# Fitting a minibinder to a hemerythrin-like domain

A protein surface that mixes oily side chains with charged and polar ones poses a chemical problem. A binder gains by covering the oily parts, but every polar group it buries gives up water and needs a new partner in return. The site considered here, on a hemerythrin-like domain-containing protein from Thiothrix, is such a mixture, and the binder is a miniprotein of 77 residues. All structures and effects on binding are computed by a structure prediction model, so they are presumably reasonable guesses but are not measurements.

Target sequence: MHIAENAFMPQEIPAMTQLHEEERVMLNKLYTLLAQATPDTAAIDAQLDALYHHTTAHFEQENHNMLLIEFRPYPVHKDEHDLALSAMSAAFDHWKTSRDLPALRHYLETELPAWLQQHIATMDMITARFLKMHQDKGGVLEFA

Starting binder sequence: SFEAAVRNFGAPFGEAVRWRRARQAGISLDDVVVEVEVDVDGDRATATVTVEIRPGASPRPEPPFVLVIPLTREELQ

This is the structural model for those sequences.
Amino acid sequence: MHIAENAFMPQEIPAMTQLHEEERVMLNKLYTLLAQATPDTAAIDAQLDALYHHTTAHFEQENHNMLLIEFRPYPVHKDEHDLALSAMSAAFDHWKTSRDLPALRHYLETELPAWLQQHIATMDMITARFLKMHQDKGGVLEFA
Amino acid sequence: SFEAAVRNFGAPFGEAVRWRRARQAGISLDDVVVEVEVDVDGDRATATVTVEIRPGASPRPEPPFVLVIPLTREELQ
């Protein structure tokens, strides 16, 4: 499994595009770890923790900027973030409890990339456009 | 036009919810209907986004999703 360099739609806010690119790279590293004949569970667990923390920080940054500009659909966009993090936590906890490799592969190779692609192309696209408009009017956004 | 801009603002939220509902229910996207209703009053408008699973398409029916977004012409340029 490999997510190509141009698989995710670029955003009008470059910082958002960079965070999505980092997610893509982290997923591709996980695919390499999962493809080994004898999976290194310690390396996988470390990379899962890194992905979870990166995703949490990414969503918190978007949520914060949506609040800064008083983005009206913030509750709907935040709800999608909360649901995605809940699904990720459940999949990673299941792996750490049961070492169910097929379930982890299904989540990382099918469910998460599909969700990311649609979320980036829909909610992130319109949110980034509004963040850009706010920034162009001299407003302050907070990234990193 | 202002009406078209309001519709284009609301539509991505409907599409995202449609995708999630179809996937959660294990049904075709064609069985999940998105409607975006726009009401314009001068420099103000309201987008009402509704997402609904077609009757009989899912064994576990869900209530319609509704998102109401008030917008101004200034916000949309």

The binder lays its first helix across the site. Its Phe9, Pro12, Phe13 and Ala16 cover a largely nonpolar patch formed by the target's Phe71, Pro73, Thr122, Met123, Ile126 and Phe130. Farther along, binder Trp19 rests against target Ala114, Trp115 and Gln118, while binder Arg20 lies against target Leu83 and forms a salt bridge with Glu80. The binder's third strand meets target Val76 and Pro73, and its C-terminal loop reaches target Phe130 and Lys137.

Each trial makes one or two mutations in the running best, which is initially the starting binder. Mutations are always in the binder.

## The middle of the first helix

As far as binding the target goes, Ala16→Ser is predicted to be detrimental. The alanine sits against target Met123. Serine keeps that contact and adds hydrogen bonds to target Glu80 and Gln118, but binder Arg20 no longer lies as snugly against Glu80. The new bonds may fail to repay the cost of taking a hydroxyl out of water, or they may disturb the arginine. The starting binder remains the running best.

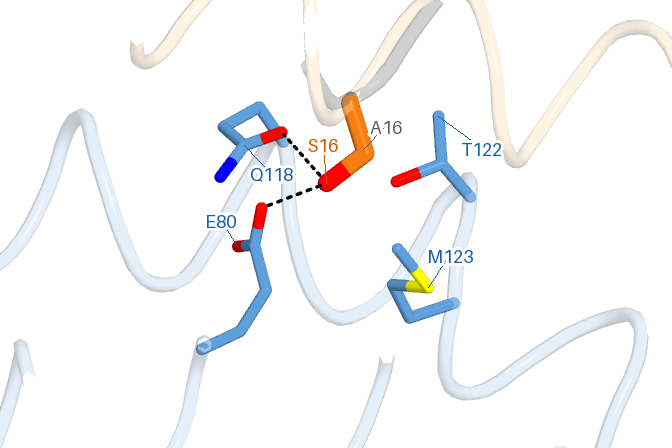
Ala16→Ser beside target Glu80, Gln118, Thr122 and Met123, with the old side chain gray, the new one orange and target residues blue, as in all the close-ups. Throughout, dashed lines are the polar contacts of just the one model drawn; a bond that most other predictions lack is treated as absent in the text.

Consider Ala16→Gly together with Arg23→Gln, a pair that is predicted to improve binding. Glycine gives up alanine's contact with target Met123 and only grazes that residue and its neighbors. Arg23, which brushed target Thr110, Glu111 and Ala114, becomes a glutamine with no persistent partner, and binder Ile69 loses contact with target Pro73. These contacts do not explain the gain, and neither mutation can be credited alone. Both are carried forward in the new running best.

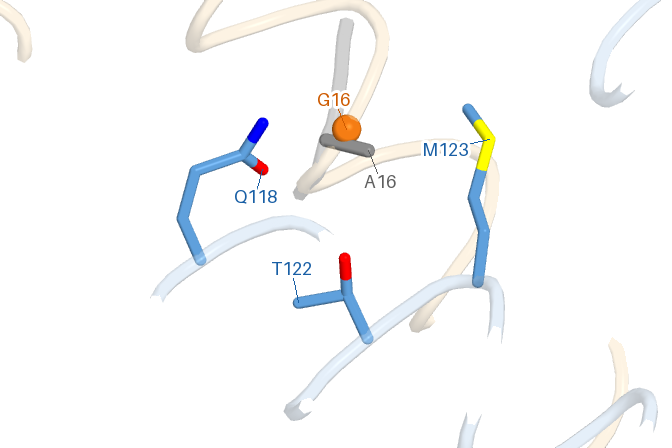
Ala16→Gly with target Gln118, Thr122 and Met123.

On the matter of Pro12→Ala combined with Phe13→Asn, predicted binding suffers greatly. Proline touches target Thr122 and Ile126, whereas alanine reaches only Ile126. Phenylalanine spans target Phe71, Pro73, Met123 and Ile126, whereas asparagine retains only Pro73. Putting a small polar amide in place of a ring plausibly leaves this oily patch poorly covered, although the paired mutations share the blame. Neither is kept.

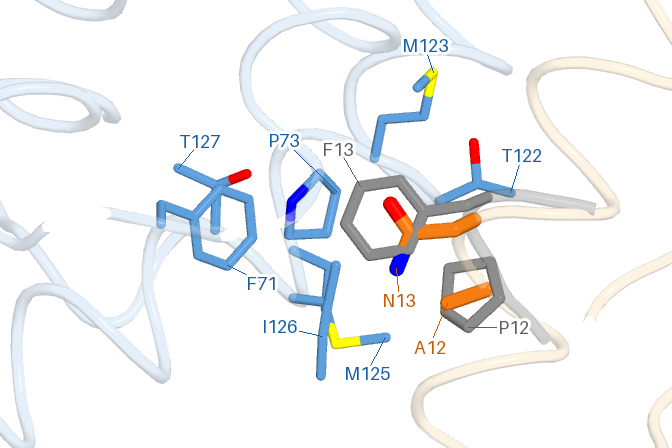
Phe13→Asn and Pro12→Ala with target Phe71, Pro73, Thr122, Met123, Ile126 and their neighbors.

For binding to the target, Phe13→Ser with Arg20→Val is predicted to be highly detrimental. The pair removes both the ring on the nonpolar patch and the salt bridge to target Glu80, and the binder settles in a different orientation. Serine now skims target Ala121, Met125, Ile126 and Arg129, while valine lies against target Gln117 and Ala121. Too little seems to remain to hold the helix in its former place, though the separate costs cannot be read from this variant. It is set aside.

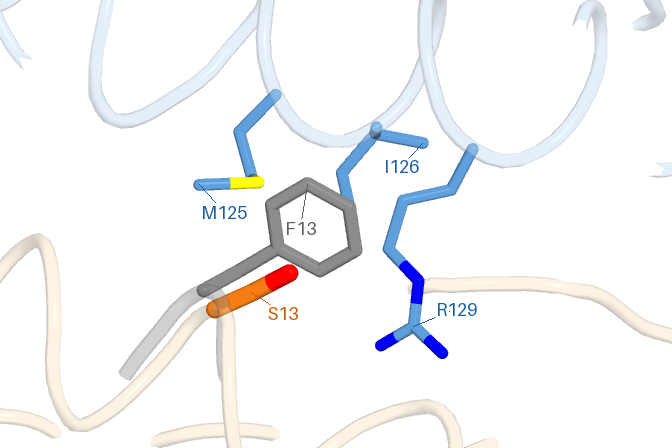
Phe13→Ser with target Met125, Ile126 and Arg129, the old binder superimposed on the new pose.

In the Pro12→Arg variant, association with the target is expected to be much weaker than in the running best. Arginine keeps proline's contact with target Ile126, exchanges Thr122 for Met125, and hydrogen bonds to the backbone of target Ala121. Binder Glu74 also trades its backbone hydrogen bond to target Lys137 for a salt bridge. Despite these new interactions, a long, flexible, charged side chain appears to be a poor substitute for a compact ring at this spot. Proline stays.

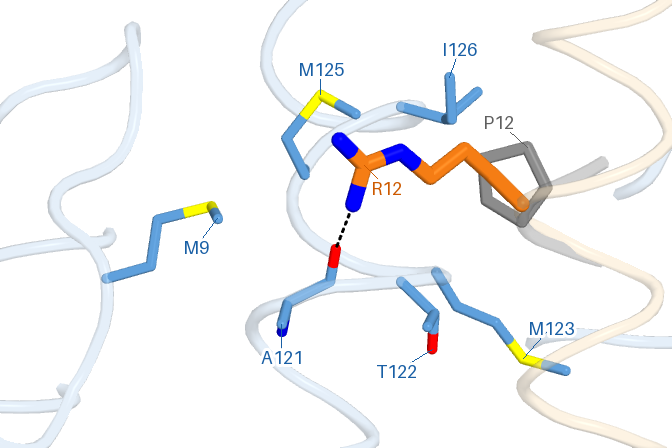
Pro12→Arg with target Ala121, Thr122, Met123, Met125 and Ile126.

## Around the nonpolar patch and target Trp115

When Leu76→Arg is introduced into the binder's C-terminal loop, the modelled complex is much weaker. In the running best, the leucine makes only glancing contact with target Phe130 and Met133, and arginine retains just a trace of contact with Met133. So small a change in contacts hardly accounts for so large a loss. One possibility is that a charge is unwelcome beside these two nonpolar side chains. The mutation is dropped.

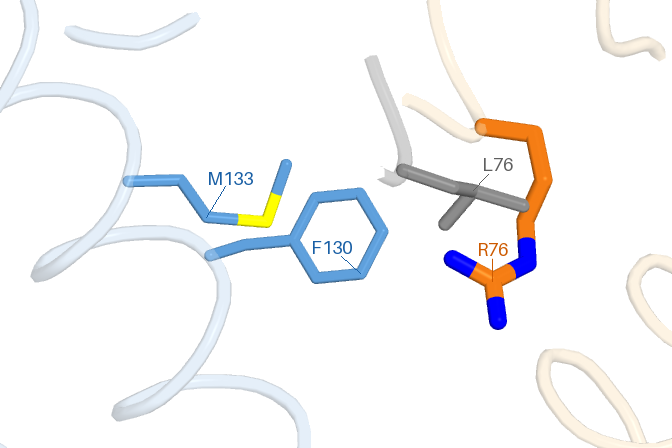
Leu76→Arg with target Phe130 and Met133.

As far as binding goes, Phe13→Tyr together with Val17→Thr is predicted to be strongly detrimental. Tyrosine preserves the ring's contacts with target Phe71, Pro73, Met123 and Ile126, and adds hydrogen bonds to target His77 and Thr127. Threonine, like valine, only brushes target Val76 and Met123. Binder Glu75 even gains a salt bridge with target Arg72. Both mutations, however, bring a hydroxyl into mostly nonpolar surroundings, which may cost more than the new bonds return. The running best is unchanged.

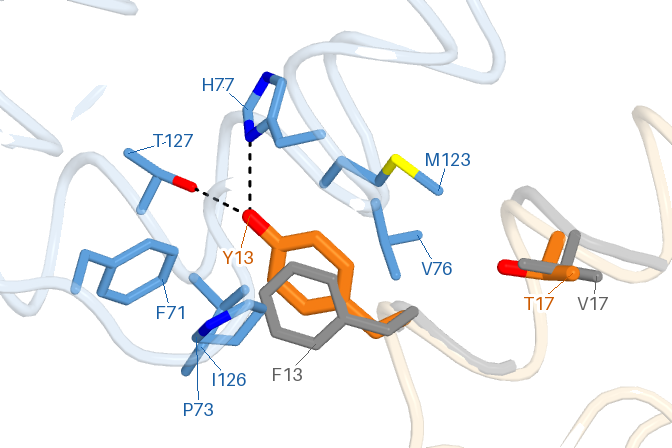
Phe13→Tyr and Val17→Thr with target Phe71, Pro73, Val76, His77, Met123, Ile126 and Thr127.

Consider Trp19→Met, which is predicted to worsen binding sharply. Tryptophan lies against target Ala114, Trp115 and Gln118, but methionine finds no lasting hold on the target. The effects spread: binder Arg20 loses its salt bridge to target Glu80 and meets Asp79, while binder Phe13 and Val17 come against target Val76. Methionine is nonpolar, so oiliness alone seems insufficient here, and a flat, rigid ring may be what seats this part of the helix. The mutation is not adopted.

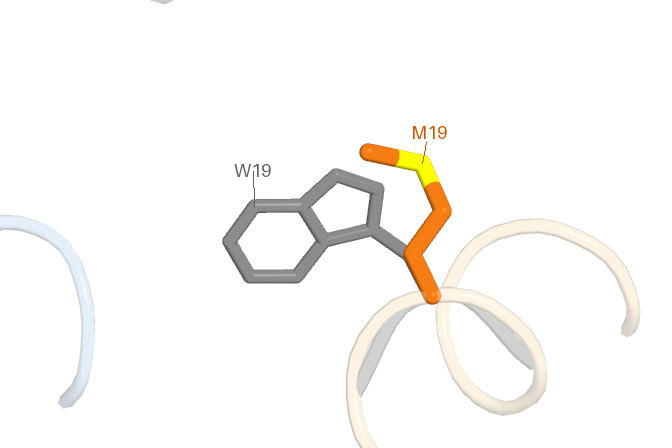
Trp19→Met, with the old binder superimposed on the new pose and no target residue near enough to be drawn.

On the matter of Trp19→Arg, computed binding suffers heavily. Arginine abandons the tryptophan's contacts and merely grazes target Glu80. Once more binder Arg20 loses its salt bridge, and binder Phe9 also parts from target Phe71. That two such different side chains cause similar disruption suggests that the missing ring is their common problem. The running best stands.

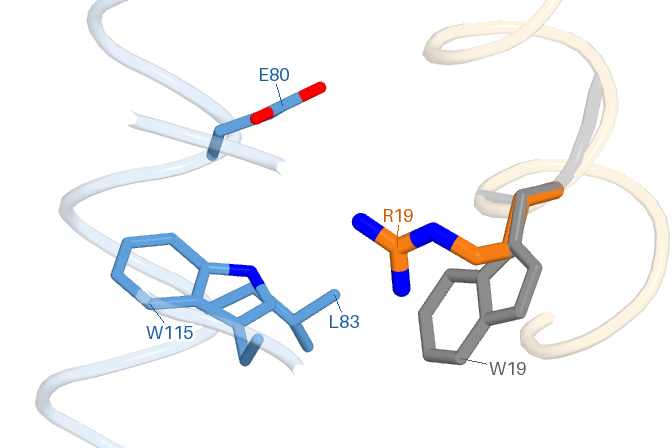
Trp19→Arg with target Glu80, Leu83 and Trp115, the old binder superimposed on the new pose.

For binding to the target, Leu76→Phe is predicted to be roughly neutral. Where leucine only skirts target Phe130 and Met133, phenylalanine settles against Phe130. The firmer contact brings no clear benefit. Set beside the arginine variant, this suggests that the position cares more about nonpolar character than about exact shape. Leucine is retained.

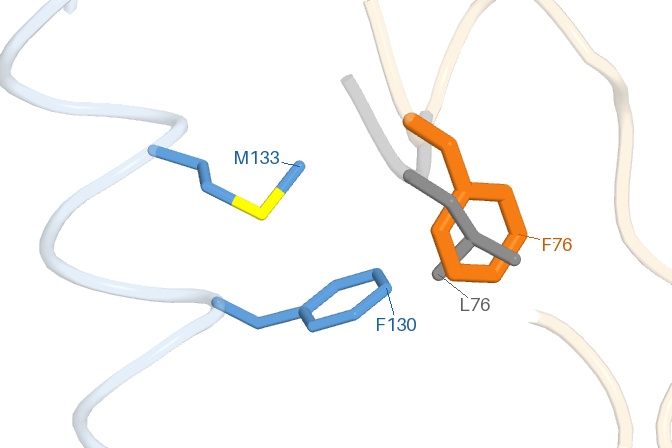
Leu76→Phe with target Phe130 and Met133.

In the Phe9→Trp variant, the predicted association is weaker than in the running best. Phenylalanine fits among target Phe71, Pro73, Ile126 and Phe130. Tryptophan keeps the other partners but loses Pro73. Its larger double ring probably cannot sit in the same way, so the additional nonpolar surface is not put to use. Phenylalanine stays.

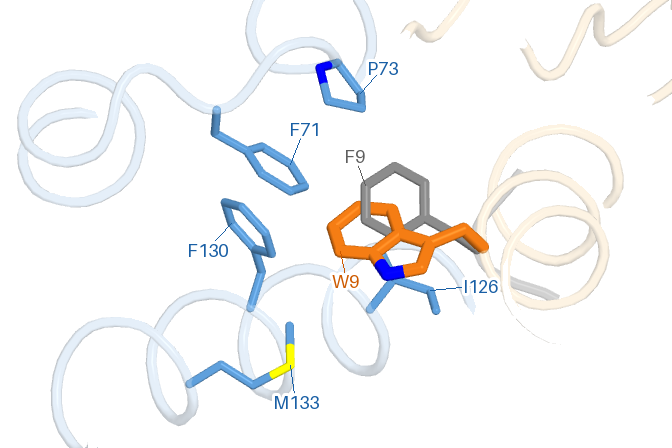
Phe9→Trp with target Phe71, Pro73, Ile126, Phe130 and Met133.

## The C-terminal loop

When Gln77→Ile is introduced, the modelled complex is about as tight as before. Glutamine lightly touches target Met133 and Lys137, and the isoleucine variant makes a backbone hydrogen bond to Lys137. Such a bond requires no particular side chain, and the mobile end of a chain may gain little from it. The mutation is not carried forward.

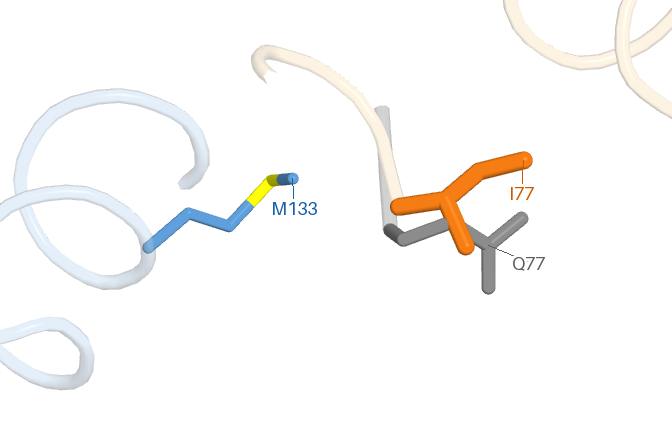
Gln77→Ile with target Met133.

As far as binding the target goes, Glu74→Ser with Leu76→Glu is expected to be very detrimental. Position 74 loses its backbone hydrogen bond to target Lys137, and position 76 loses its light contact with target Phe130 and Met133. Neither new residue holds on to the target. The result agrees with the idea that charge suits position 76 poorly, but the serine may also contribute. Both mutations are discarded.

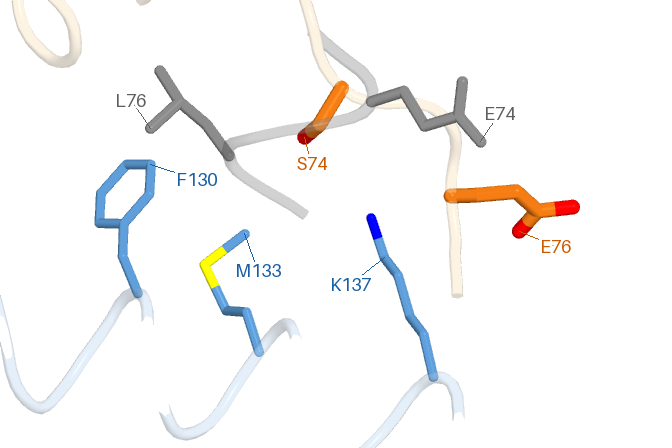
Glu74→Ser and Leu76→Glu with target Phe130, Met133 and Lys137.

## The charged and aromatic side chains of the first helix

Consider Arg20→Gln, which is predicted to weaken binding severely. Arginine lies against target Glu80 and Leu83 and pairs its positive charge with the glutamate. With the shorter, neutral glutamine, the model cannot place the binder with any confidence, so no new contacts can be described. The likely inference is that arginine's charge and reach help to fix the binder's position. It is retained.

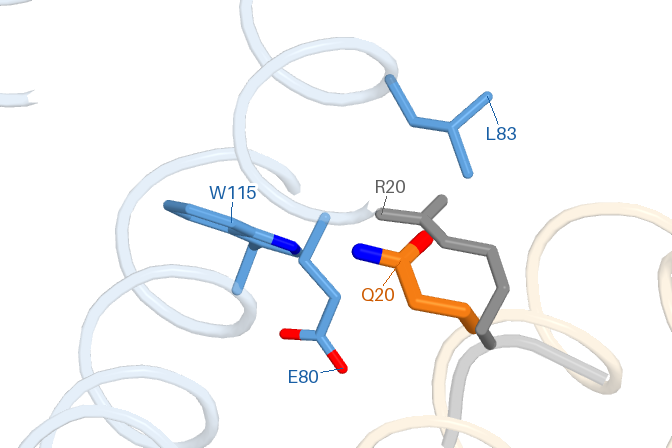
Arg20→Gln with target Glu80, Leu83 and Trp115.

On the matter of Phe13→Tyr by itself, predicted binding suffers. As before, tyrosine keeps phenylalanine's contacts and hydrogen bonds to target His77 and Thr127. The hydroxyl is now the only change, so it is unfavorable even with partners available, perhaps because of crowding or the cost of shedding water. The loss is smaller than with the earlier pair, which suggests that Val17→Thr adds a penalty of its own in that variant. The running best keeps phenylalanine.

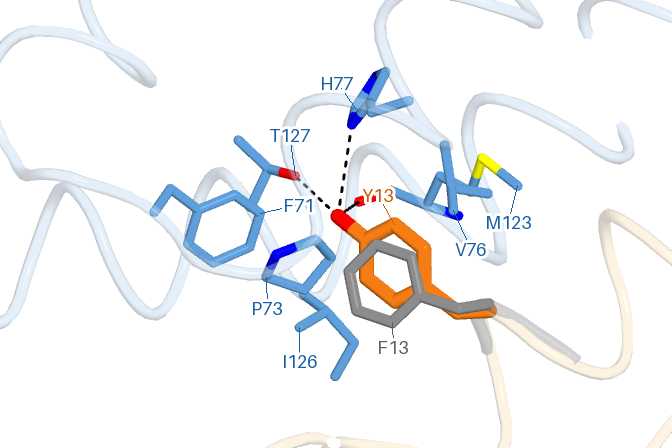
Phe13→Tyr with target Phe71, Pro73, Val76, His77, Met123, Ile126 and Thr127.

For binding to the target, Trp19→Phe is predicted to be beneficial. The smaller ring keeps tryptophan's contacts with target Ala114, Trp115 and Gln118. Elsewhere, binder Phe13 reaches target Val76, binder Gln23 hydrogen bonds to the backbone of target Glu111, and binder Leu76 settles against target Phe130, although binder Glu74 loses its bond to target Lys137. Phenylalanine seems to supply the flat face that methionine and arginine lack while letting the helix seat more comfortably. This variant becomes the running best.

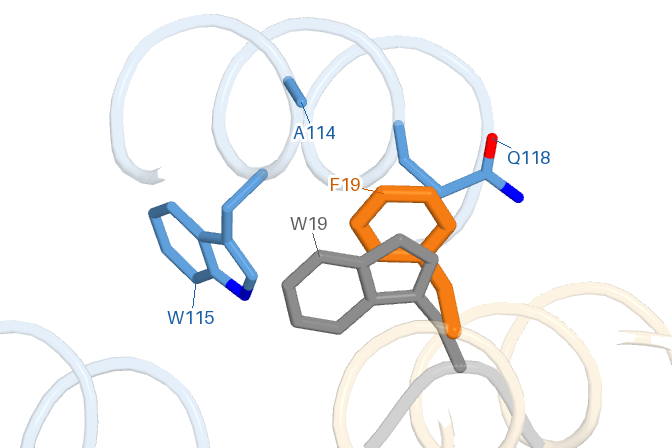
Trp19→Phe with target Ala114, Trp115 and Gln118.

In the Arg20→Asn variant, the computed association is far weaker than in the new running best. Asparagine still touches target Glu80 and hydrogen bonds to both Glu80 and Trp115. However, the salt bridge and the contact with target Leu83 are gone, and binder Phe13 withdraws from target Val76. As with glutamine, a neutral amide appears unable to stand in for a long, positively charged side chain. Arginine stays.

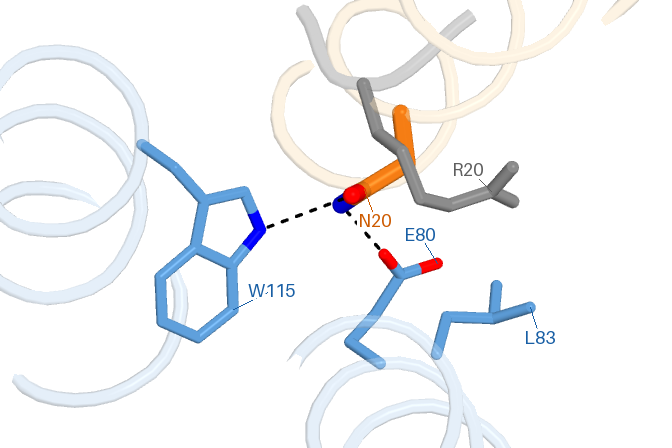
Arg20→Asn with target Glu80, Leu83 and Trp115.

## What the target asks of a binder

The best design overall carries Ala16→Gly, Trp19→Phe and Arg23→Gln. It is predicted to bind better than the starting binder, and its interface is modelled with confidence.

Final binder sequence: SFEAAVRNFGAPFGEGVRFRRAQQAGISLDDVVVEVEVDVDGDRATATVTVEIRPGASPRPEPPFVLVIPLTREELQ

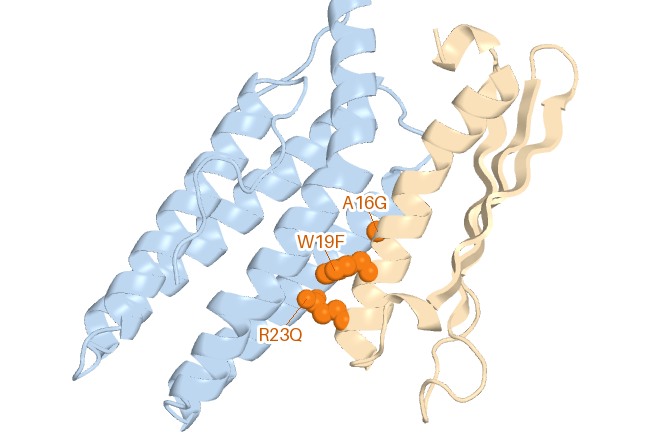
The whole final complex, with the target pale blue, the binder pale orange and the side chains that differ from the start shown as orange spheres.

The predictions favor a binder whose first helix presents compact nonpolar rings. Phenylalanines at positions 9 and 13, with proline at 12, cover the patch around target Phe71, Pro73, Met123 and Ile126. Position 19 needs an aromatic ring against target Ala114, Trp115 and Gln118, with phenylalanine preferred to tryptophan. Position 20 calls for arginine, which reaches both the charge of target Glu80 and the nonpolar side chain of Leu83. Glycine at 16 and glutamine at 23 are favored as a pair.

Beyond the helix, binder Phe65 and Leu67 rest on target Val76, though their importance is untested. Binder position 76 accepts leucine or phenylalanine near target Phe130, and position 77 tolerates either glutamine or isoleucine.

The predictions argue against a larger ring at binder position 9, hydroxyls at 13 and 16, arginine at 12 or 76, a flexible chain in place of the ring at 19, and a neutral amide at 20. At this site, extra hydrogen bonds repeatedly fail to make up for a disturbed nonpolar fit or the loss of the salt bridge to target Glu80.